# Mutating a nanobody against a Halorientalis PIN domain

A helical arginine, offering both a positive charge and a long stalk to pack against, marked the binding site on this target, a predicted nucleic acid-binding PIN domain protein from Halorientalis.

Target: MSGPGATPLFVDTGALYARFDTDDQHHDDAVYVFENIVAGDLVYRPLYVSTFVLSELATLVLHNSGPEQVPAVLNSVYDSSLFTVVHPDESTLEAARKATDRYADQEITLVDHLTGVLAENRSVERIFGFDSDFRTLGFALVPADTGDLVES

Starting nanobody: QVQLVESGGGLVQAGGSLTLSCVASGRTFGNYVMGWFRQAPGKEREFVAAISFGGRITNYADSVKGRFTISRDDAKNTVYLQMNSLKPEETAVYYCAASHGFEVDQLTYGNNYWGQGTQVTVSS

Backbone model:
């Protein structure tokens, strides 16, 4: 449960991956946002991460960096007090599958649909990420849509 | 795997200063939370200072606040510990540590990469 004045936030794979890969085009923005959350200047809590996002993250790290980096990255999420890891139940998975029908003309991944359904169920309006598909699903992107970059 | 190599240790008189450096090399991945620990003879390894992966947040052991400063230069993959007003009881092997964490205190309870250490000896 978030405290007074805090905004809950779902975190997309792109935000997590960009924090770790210095060559990612969004690396500087991801580092800035995470640093400011940790410092308390951006009041986002809890940070929700789905197990499907963690699966995607692990796959990207394995492919791009190697198997030895996978446990270090996953442990950094699980051992941090910042994140609340959530796993979709059967009704959430069914809602996400139905969303693929509604958006069959869009190139939106099942993982993005799952994030959207989880966020909607928790009345979370913002996604930390860089994928415009979340705007199509009705969410505001942190940092692009919320003004959370300093002096942008 | 990342390799951490400390340097800058040595013998110094009480009240003197030293700057320790830790260079991260080898197979690196992303920015690390970085820190310094020390271990005096017959004692457990203790936390000294930490700096966040973006450099904005620092944390210090109470015993060194105001005398030690941690900083980083990511272009050189180096973290520094400036140690001023050194005391004889600060004689120890100083170790560099690195973590993939998000928070500086994850160095104290997470799995870290460690350097081999550099000896600091403060004579009275």
């Amino acid at each position: 449960m978030s405290g007074p004045g805090a905004t809950p936030l779902f975190v997309d794979t792109g935000a997590l991956y960009a924090r770790f890969d210095t060559d990612d085009q969004h690396h500087d923005d991801a580092v800035y946002v995470f640093e400011n959350i940790v410092a308390g200047d951006l009041v986002y809590r809890p940070l929700y991460v789905s197990t499907f996002v963690l699966s995607e993250l692990a796959t990207l790290v394995l492919h791009n960096s190697g198997p030895e980096q996978v446990p270090a990255v996953l442990n950094s999420v699980y051992d941090s007090s910042l994140f609340t890891v959530v796993h979709p139940d059967e009704s959430t998975l069914e809602a996400a599958r139905k969303a693929t029908d509604r958006y069959a003309d869009q190139e939106i991944t099942l993982v993005d649909h799952l994030t959207g359904v989880l966020a909607e169920n928790r009345s979370v309006e913002r996604i930390f990420g860089f994928d415009s598909d979340f705007r199509t699903l009705g969410f505001a992107l942190v940092p692009a849509d919320t003004g959370d970059l300093v002096e942008s | 795997q990342v390799q951490l190599v400390e340097s800058g240790g040595g013998l110094v008189q009480a009240g003197g200063s030293l700057t320790l450096s830790c260079v991260a090399s080898g197979r690196t991945f992303g920015n690390y939370v970085m820190g310094w620990f020390r271990q005096a003879p017959g004692k457990e390894r203790e936390f000294v200072a930490a700096i966040s992966f973006g450099g904005r947040i620092t944390n210090y052991a109470d015993s060194v606040k105001g005398r030690f400063t941690i900083s980083r230069d990511d272009a050189k993959n180096t973290v520094y510990l400036q140690m001023n007003s050194l005391k004889p009881e600060e004689t120890a092997v100083y170790y560099c540590a690195a973590s993939h964490g998000f928070e500086v205190d994850q160095l104290t309870y997470g799995n870290n990469y460690w350097g081999q250490g550099t000896q600091v000896t403060v004579s009275s």

All structures were models, and all outcomes were computed from them rather than measured. Each step mutated the best nanobody so far, called the parent. Mutated residues belong to the binder, and their contact partners to the target.

## Step 1

With Phe53Met, Gly55Asp and Glu103Leu, the design ranked far worse than the starting nanobody. In CDR2, Met53 kept the ring's packing partners, while Asp55 only grazed target Glu35. In CDR3, Leu103 traded hydrogen bonds to target Ser80 and Ser81 for contact with Val38, a plausible source of the loss.

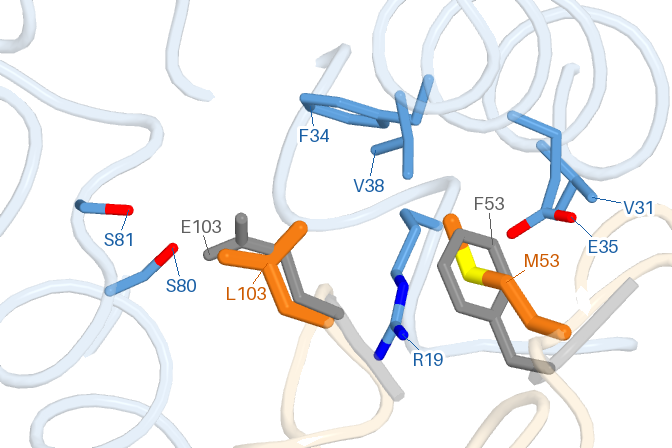
Phe53Met and Glu103Leu (old side chains gray, new orange), with target residues including Arg19, Val38, Ser80 and Ser81 in blue. The close-ups each come from a single predicted structure, whose polar contacts are dashed; some don't hold up in repeat predictions, and the text doesn't count them.

## Step 2

Arg56Leu and Gly101Ala were predicted to improve binding, and both were carried forward. Leu56 in CDR2 gave up a salt bridge to target Asp41 and a hydrogen bond to Asn36, but lay against Glu35, Asn36 and Ala39. This helical surface may suit aliphatic packing. Ala101 in CDR3 kept the backbone hydrogen bond to target Arg19 and might have stiffened its loop, so either mutation could have helped.

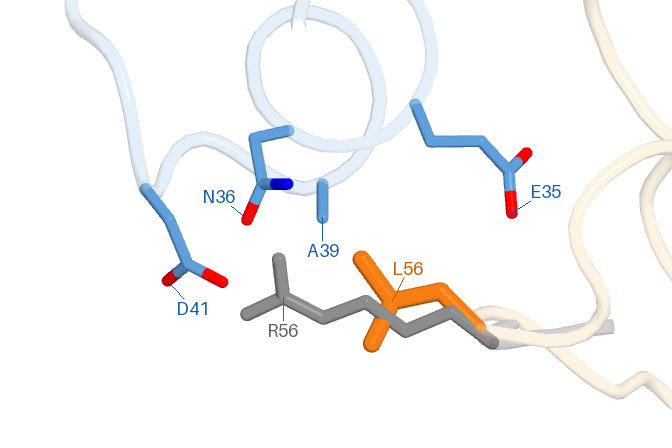
Arg56Leu beside target Glu35, Asn36, Ala39 and Asp41.

## Step 3

Gly54Leu and Gly55Arg ranked far worse than the new parent. Leu54 reached target Val31 and Tyr32, and Arg55 paired with Asp41. However, backbone hydrogen bonds from binder Asn31 to target Arg19 and from binder Leu56 to target Glu35 disappeared. The glycines may have permitted a CDR2 shape that larger residues disturbed.

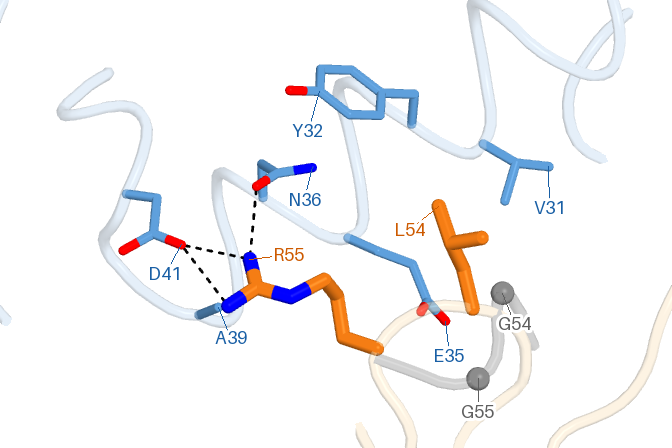
Gly54Leu and Gly55Arg with target Val31, Tyr32, Glu35 and Asp41.

## Step 4

A design carrying Phe53Trp and Leu56Arg was predicted to bind far worse. Phe53 had touched target Arg19, Val31, Phe34 and Glu35, whereas the bulkier tryptophan retained only Val31. Arg56 recovered its salt bridge to target Asp41, but leucine's packing vanished, as did the backbone bonds from binder positions 55 and 56 to Glu35.

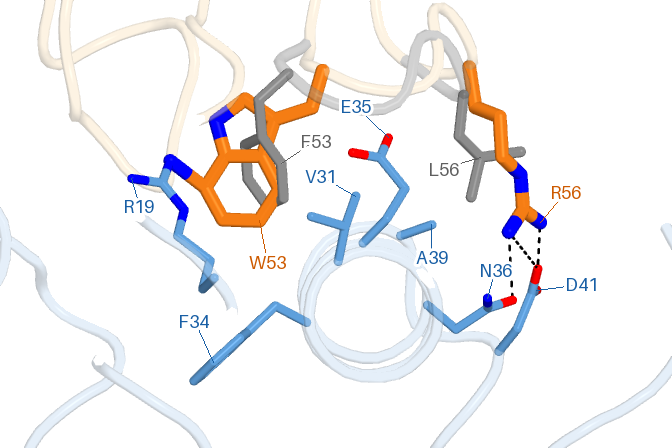
Phe53Trp and Leu56Arg with target Arg19, Val31, Glu35 and Asp41.

## Step 5

Phe53Tyr, Gly54Asn and Glu103Asn together ranked far worse. Tyr53 gained a hydrogen bond to target Arg19 but left Phe34. Binder positions 54 through 56 all lost their backbone bonds to Glu35, and the shorter Asn103 no longer bonded to target Ser80 and Ser81. Two polar anchors thus appeared to loosen at once.

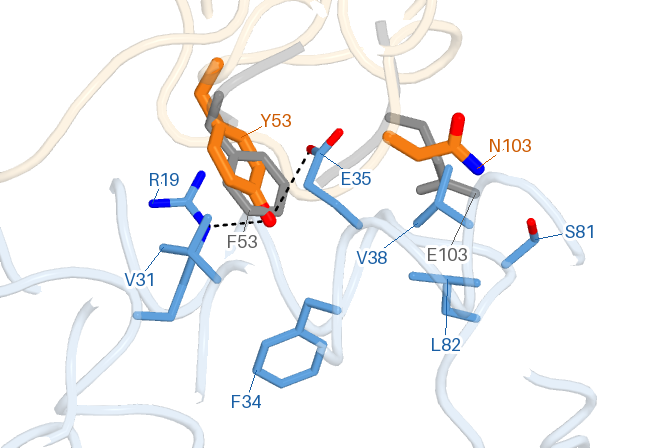
Phe53Tyr and Glu103Asn with target Arg19, Phe34, Glu35 and Ser81.

## Step 6

Predicted binding was far worse with Ser52Lys and Glu103Leu. In the parent, Ser52 of CDR2 had hydrogen-bonded to target Glu35, and Glu103 to the two serines. The mutant could not be placed reliably on the target, so disruption of those bonds remained a guess.

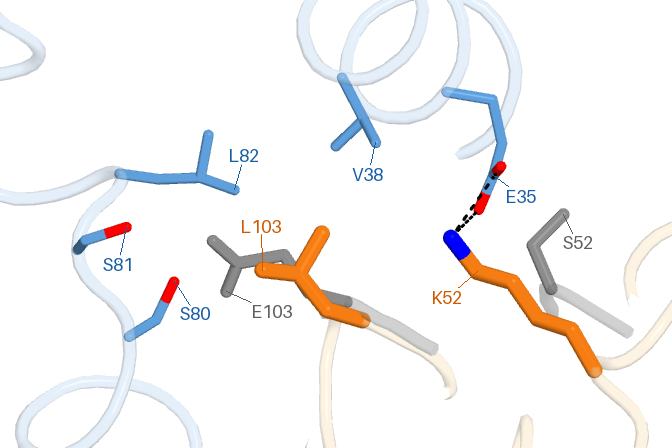
Ser52Lys and Glu103Leu with target Glu35, Ser80 and Ser81.

## Step 7

Ser52Thr with Gly54Arg ranked worse. Thr52 preserved the hydrogen bond to target Glu35, and Arg54 added a salt bridge to Asp28. As in step 3, however, binder Phe53 lost target Phe34, suggesting that a new contact could come at a neighbor's expense.

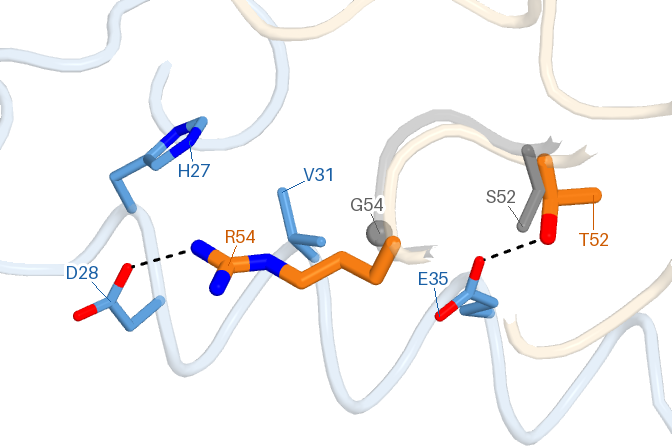
Ser52Thr and Gly54Arg near target His27, Asp28, Val31 and Glu35.

## Step 8

The design with Asn31Ile and Ile57Asn was predicted to bind better and became the parent. Ile31 in CDR1 kept the backbone bond to target Arg19 and added nonpolar contact with Phe20. Asn57 in CDR2 still touched target Val38 and Ala39, while gaining a hydrogen bond to the Glu35 backbone. Each extended the existing contacts with suitable chemistry, though their contributions could not be separated.

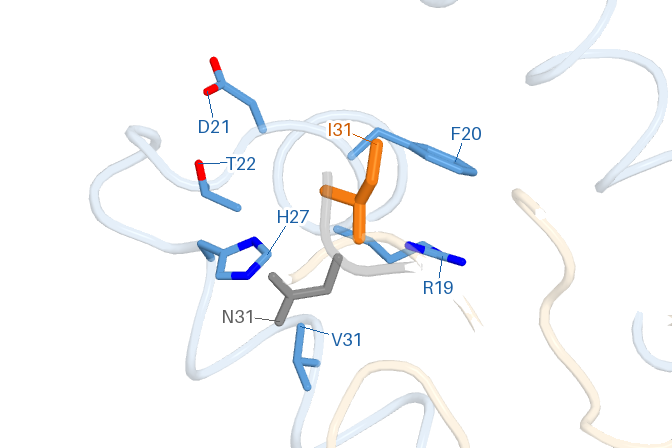
Asn31Ile beside target Arg19, Phe20 and Thr22.

## Step 9

Ile31Tyr and Leu56Tyr gave a far worse ranking. Tyr31 exchanged target Phe20 for Thr22 and His27, and Tyr56 exchanged target Asn36 and Ala39 for Tyr32. Both backbone bonds survived, so the rings may simply have been too large for the surfaces that the branched side chains had covered.

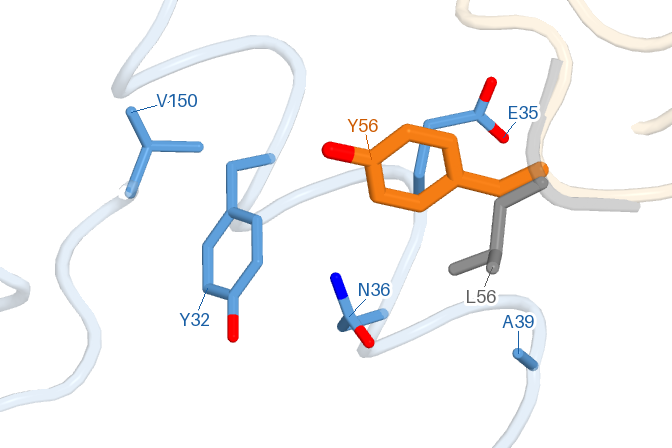
Leu56Tyr with target Tyr32, Glu35, Asn36 and Ala39.

## Step 10

Thr28Gly, His100Leu and Thr108Gly ranked better, and all three passed into the parent. In CDR3, Leu100 dropped histidine's hydrogen bond to target Gln69 and added Val73 to its contacts with Phe20 and Ala72, a hydrophobic patch that plausibly suited leucine. Binder Asn111 also gained contacts with Ala72 and Asn75. Position 28 in CDR1 still only brushed target Thr22, and position 108 in CDR3 had no consistent partner, so any effect of the glycines was probably indirect.

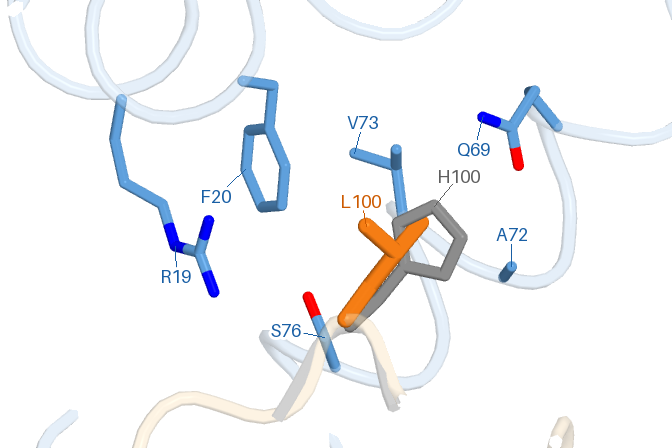
His100Leu among target Phe20, Gln69, Ala72 and Val73.

## Step 11

Leu100Met and Phe102Asp were predicted to make binding far worse. Binder Phe102 had nestled among target Arg19, Phe20, Phe34, Ser76, Val77, Ser80, Leu82 and Phe83. Aspartate, poorly matched to this largely nonpolar pocket, bonded to Ser80 and Ser81 instead. Met100 lost target Arg19, Phe20 and Val73, and the nanobody shifted position.

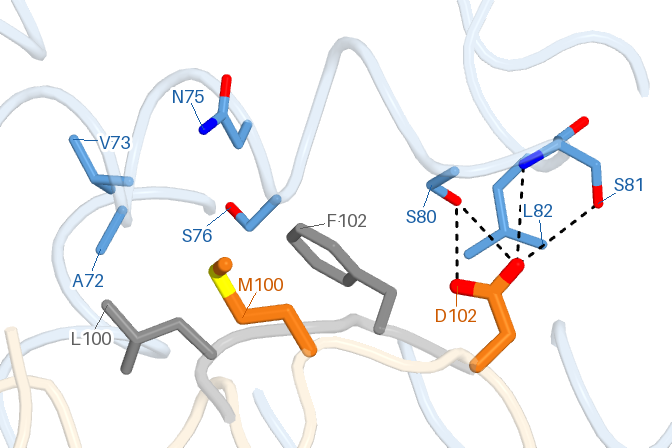
Leu100Met and Phe102Asp with target Ala72, Asn75, Ser80 and Ser81.

## Step 12

Phe53Glu plus Phe102Thr ranked worse. Glu53 formed a salt bridge with target Arg19 but sat near the like charge of Glu35. Thr102 hydrogen-bonded to target Arg19 and the Ser76 backbone, yet packed only against Phe83. The new polar bonds apparently did not repay the loss of two aromatic rings.

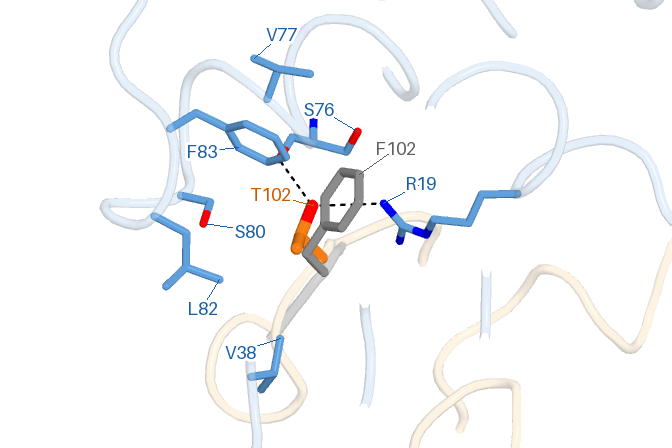
Phe102Thr with target Arg19, Ser76, Leu82 and Phe83.

## Step 13

With Gly28Asn, Gly54Arg and Leu100Phe, the nanobody was predicted to bind worse. Asn28 hydrogen-bonded to target Thr22, Arg54 paired with target Asp28, and Phe100 added Gln69 to leucine's partners. Binder Phe102 lost Ser80, but the contacts, mostly gains, did not explain the decline.

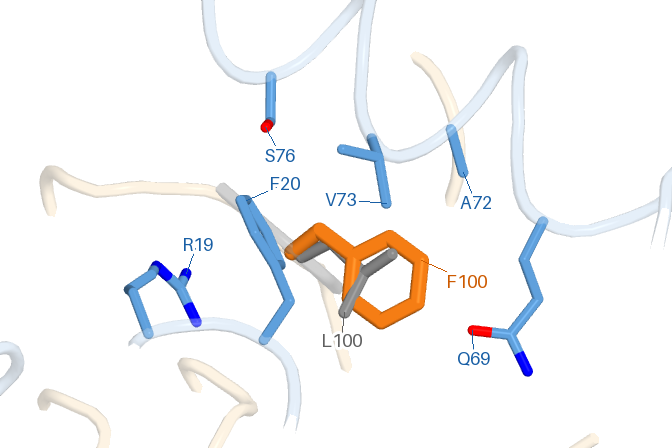
Leu100Phe among target Phe20, Gln69, Ala72 and Val73.

## Step 14

Ile31Val and Phe53Tyr left the ranking essentially unchanged, and the parent was retained. Val31 reproduced isoleucine's contacts with target Arg19 and Phe20, while Tyr53 kept all the ring's partners except Phe34. Tyrosine was therefore tolerable here, hinting that the other mutations drove the loss in step 5, and that losing Phe34 alone need not be costly.

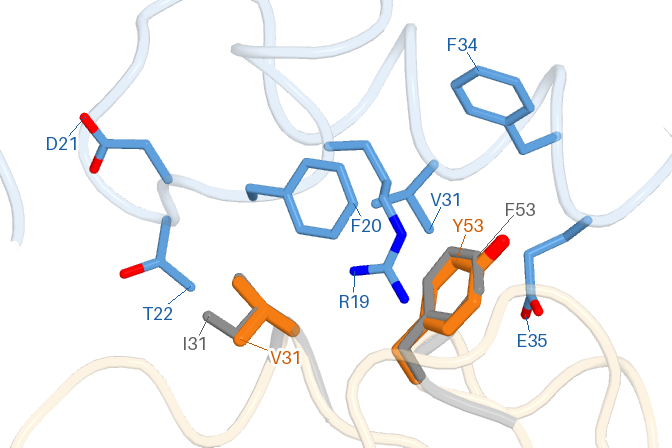
Ile31Val and Phe53Tyr with target Arg19, Phe20, Phe34 and Glu35.

## Step 15

Ile31Leu and Phe53Trp ranked worse than the parent. Both kept their predecessors' contacts, with Leu31 adding target Thr22 and Trp53 bonding to the backbone of target Val31. Binder Leu100 lost Val73, perhaps as the interface adjusted to the larger ring, but the contacts offered no firm explanation.

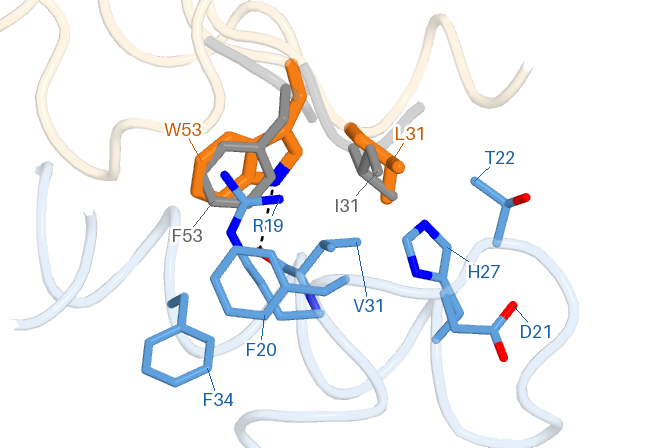
Ile31Leu and Phe53Trp with target Arg19, Phe20, Thr22 and Val31.

## The resulting design

The best design came from step 10 and carried Thr28Gly, Asn31Ile, Arg56Leu, Ile57Asn, His100Leu, Gly101Ala and Thr108Gly. It ranked far better than the start, and its interface was modelled with confidence.

Final nanobody: QVQLVESGGGLVQAGGSLTLSCVASGRGFGIYVMGWFRQAPGKEREFVAAISFGGLNTNYADSVKGRFTISRDDAKNTVYLQMNSLKPEETAVYYCAASLAFEVDQLGYGNNYWGQGTQVTVSS

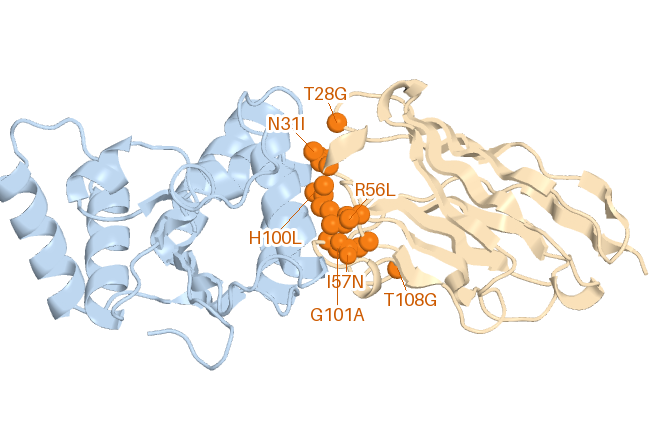
The final complex, with the target pale blue, the binder pale orange and side chains that differ from the start as orange spheres.

## What this target wants from a binder

The predictions favored a hydrophobic center held between polar anchors. At the center, binder Phe102 filled the pocket around target Phe20, Phe34 and Phe83, and binder position 53 suited phenylalanine or possibly tyrosine. For anchors, the binder backbone at 31, 100 and 101 held target Arg19, binder Ser52 and the backbone at 54 through 56 held Glu35, and binder Glu103 reached Ser80 and Ser81.

Around these, the favored designs had branched aliphatic residues at binder positions 31, 56 and 100, asparagine at 57 and alanine at 101. Because mutations always came in groups, these individual preferences remain inferences.

The predictions disfavored combinations that replaced binder Ser52, Gly54, Gly55 or Glu103, made position 102 polar, put tryptophan, methionine or glutamate at 53, or placed bulky rings at 31, 56 or 100. Preserving backbone hydrogen bonds and nonpolar packing generally ranked above adding salt bridges.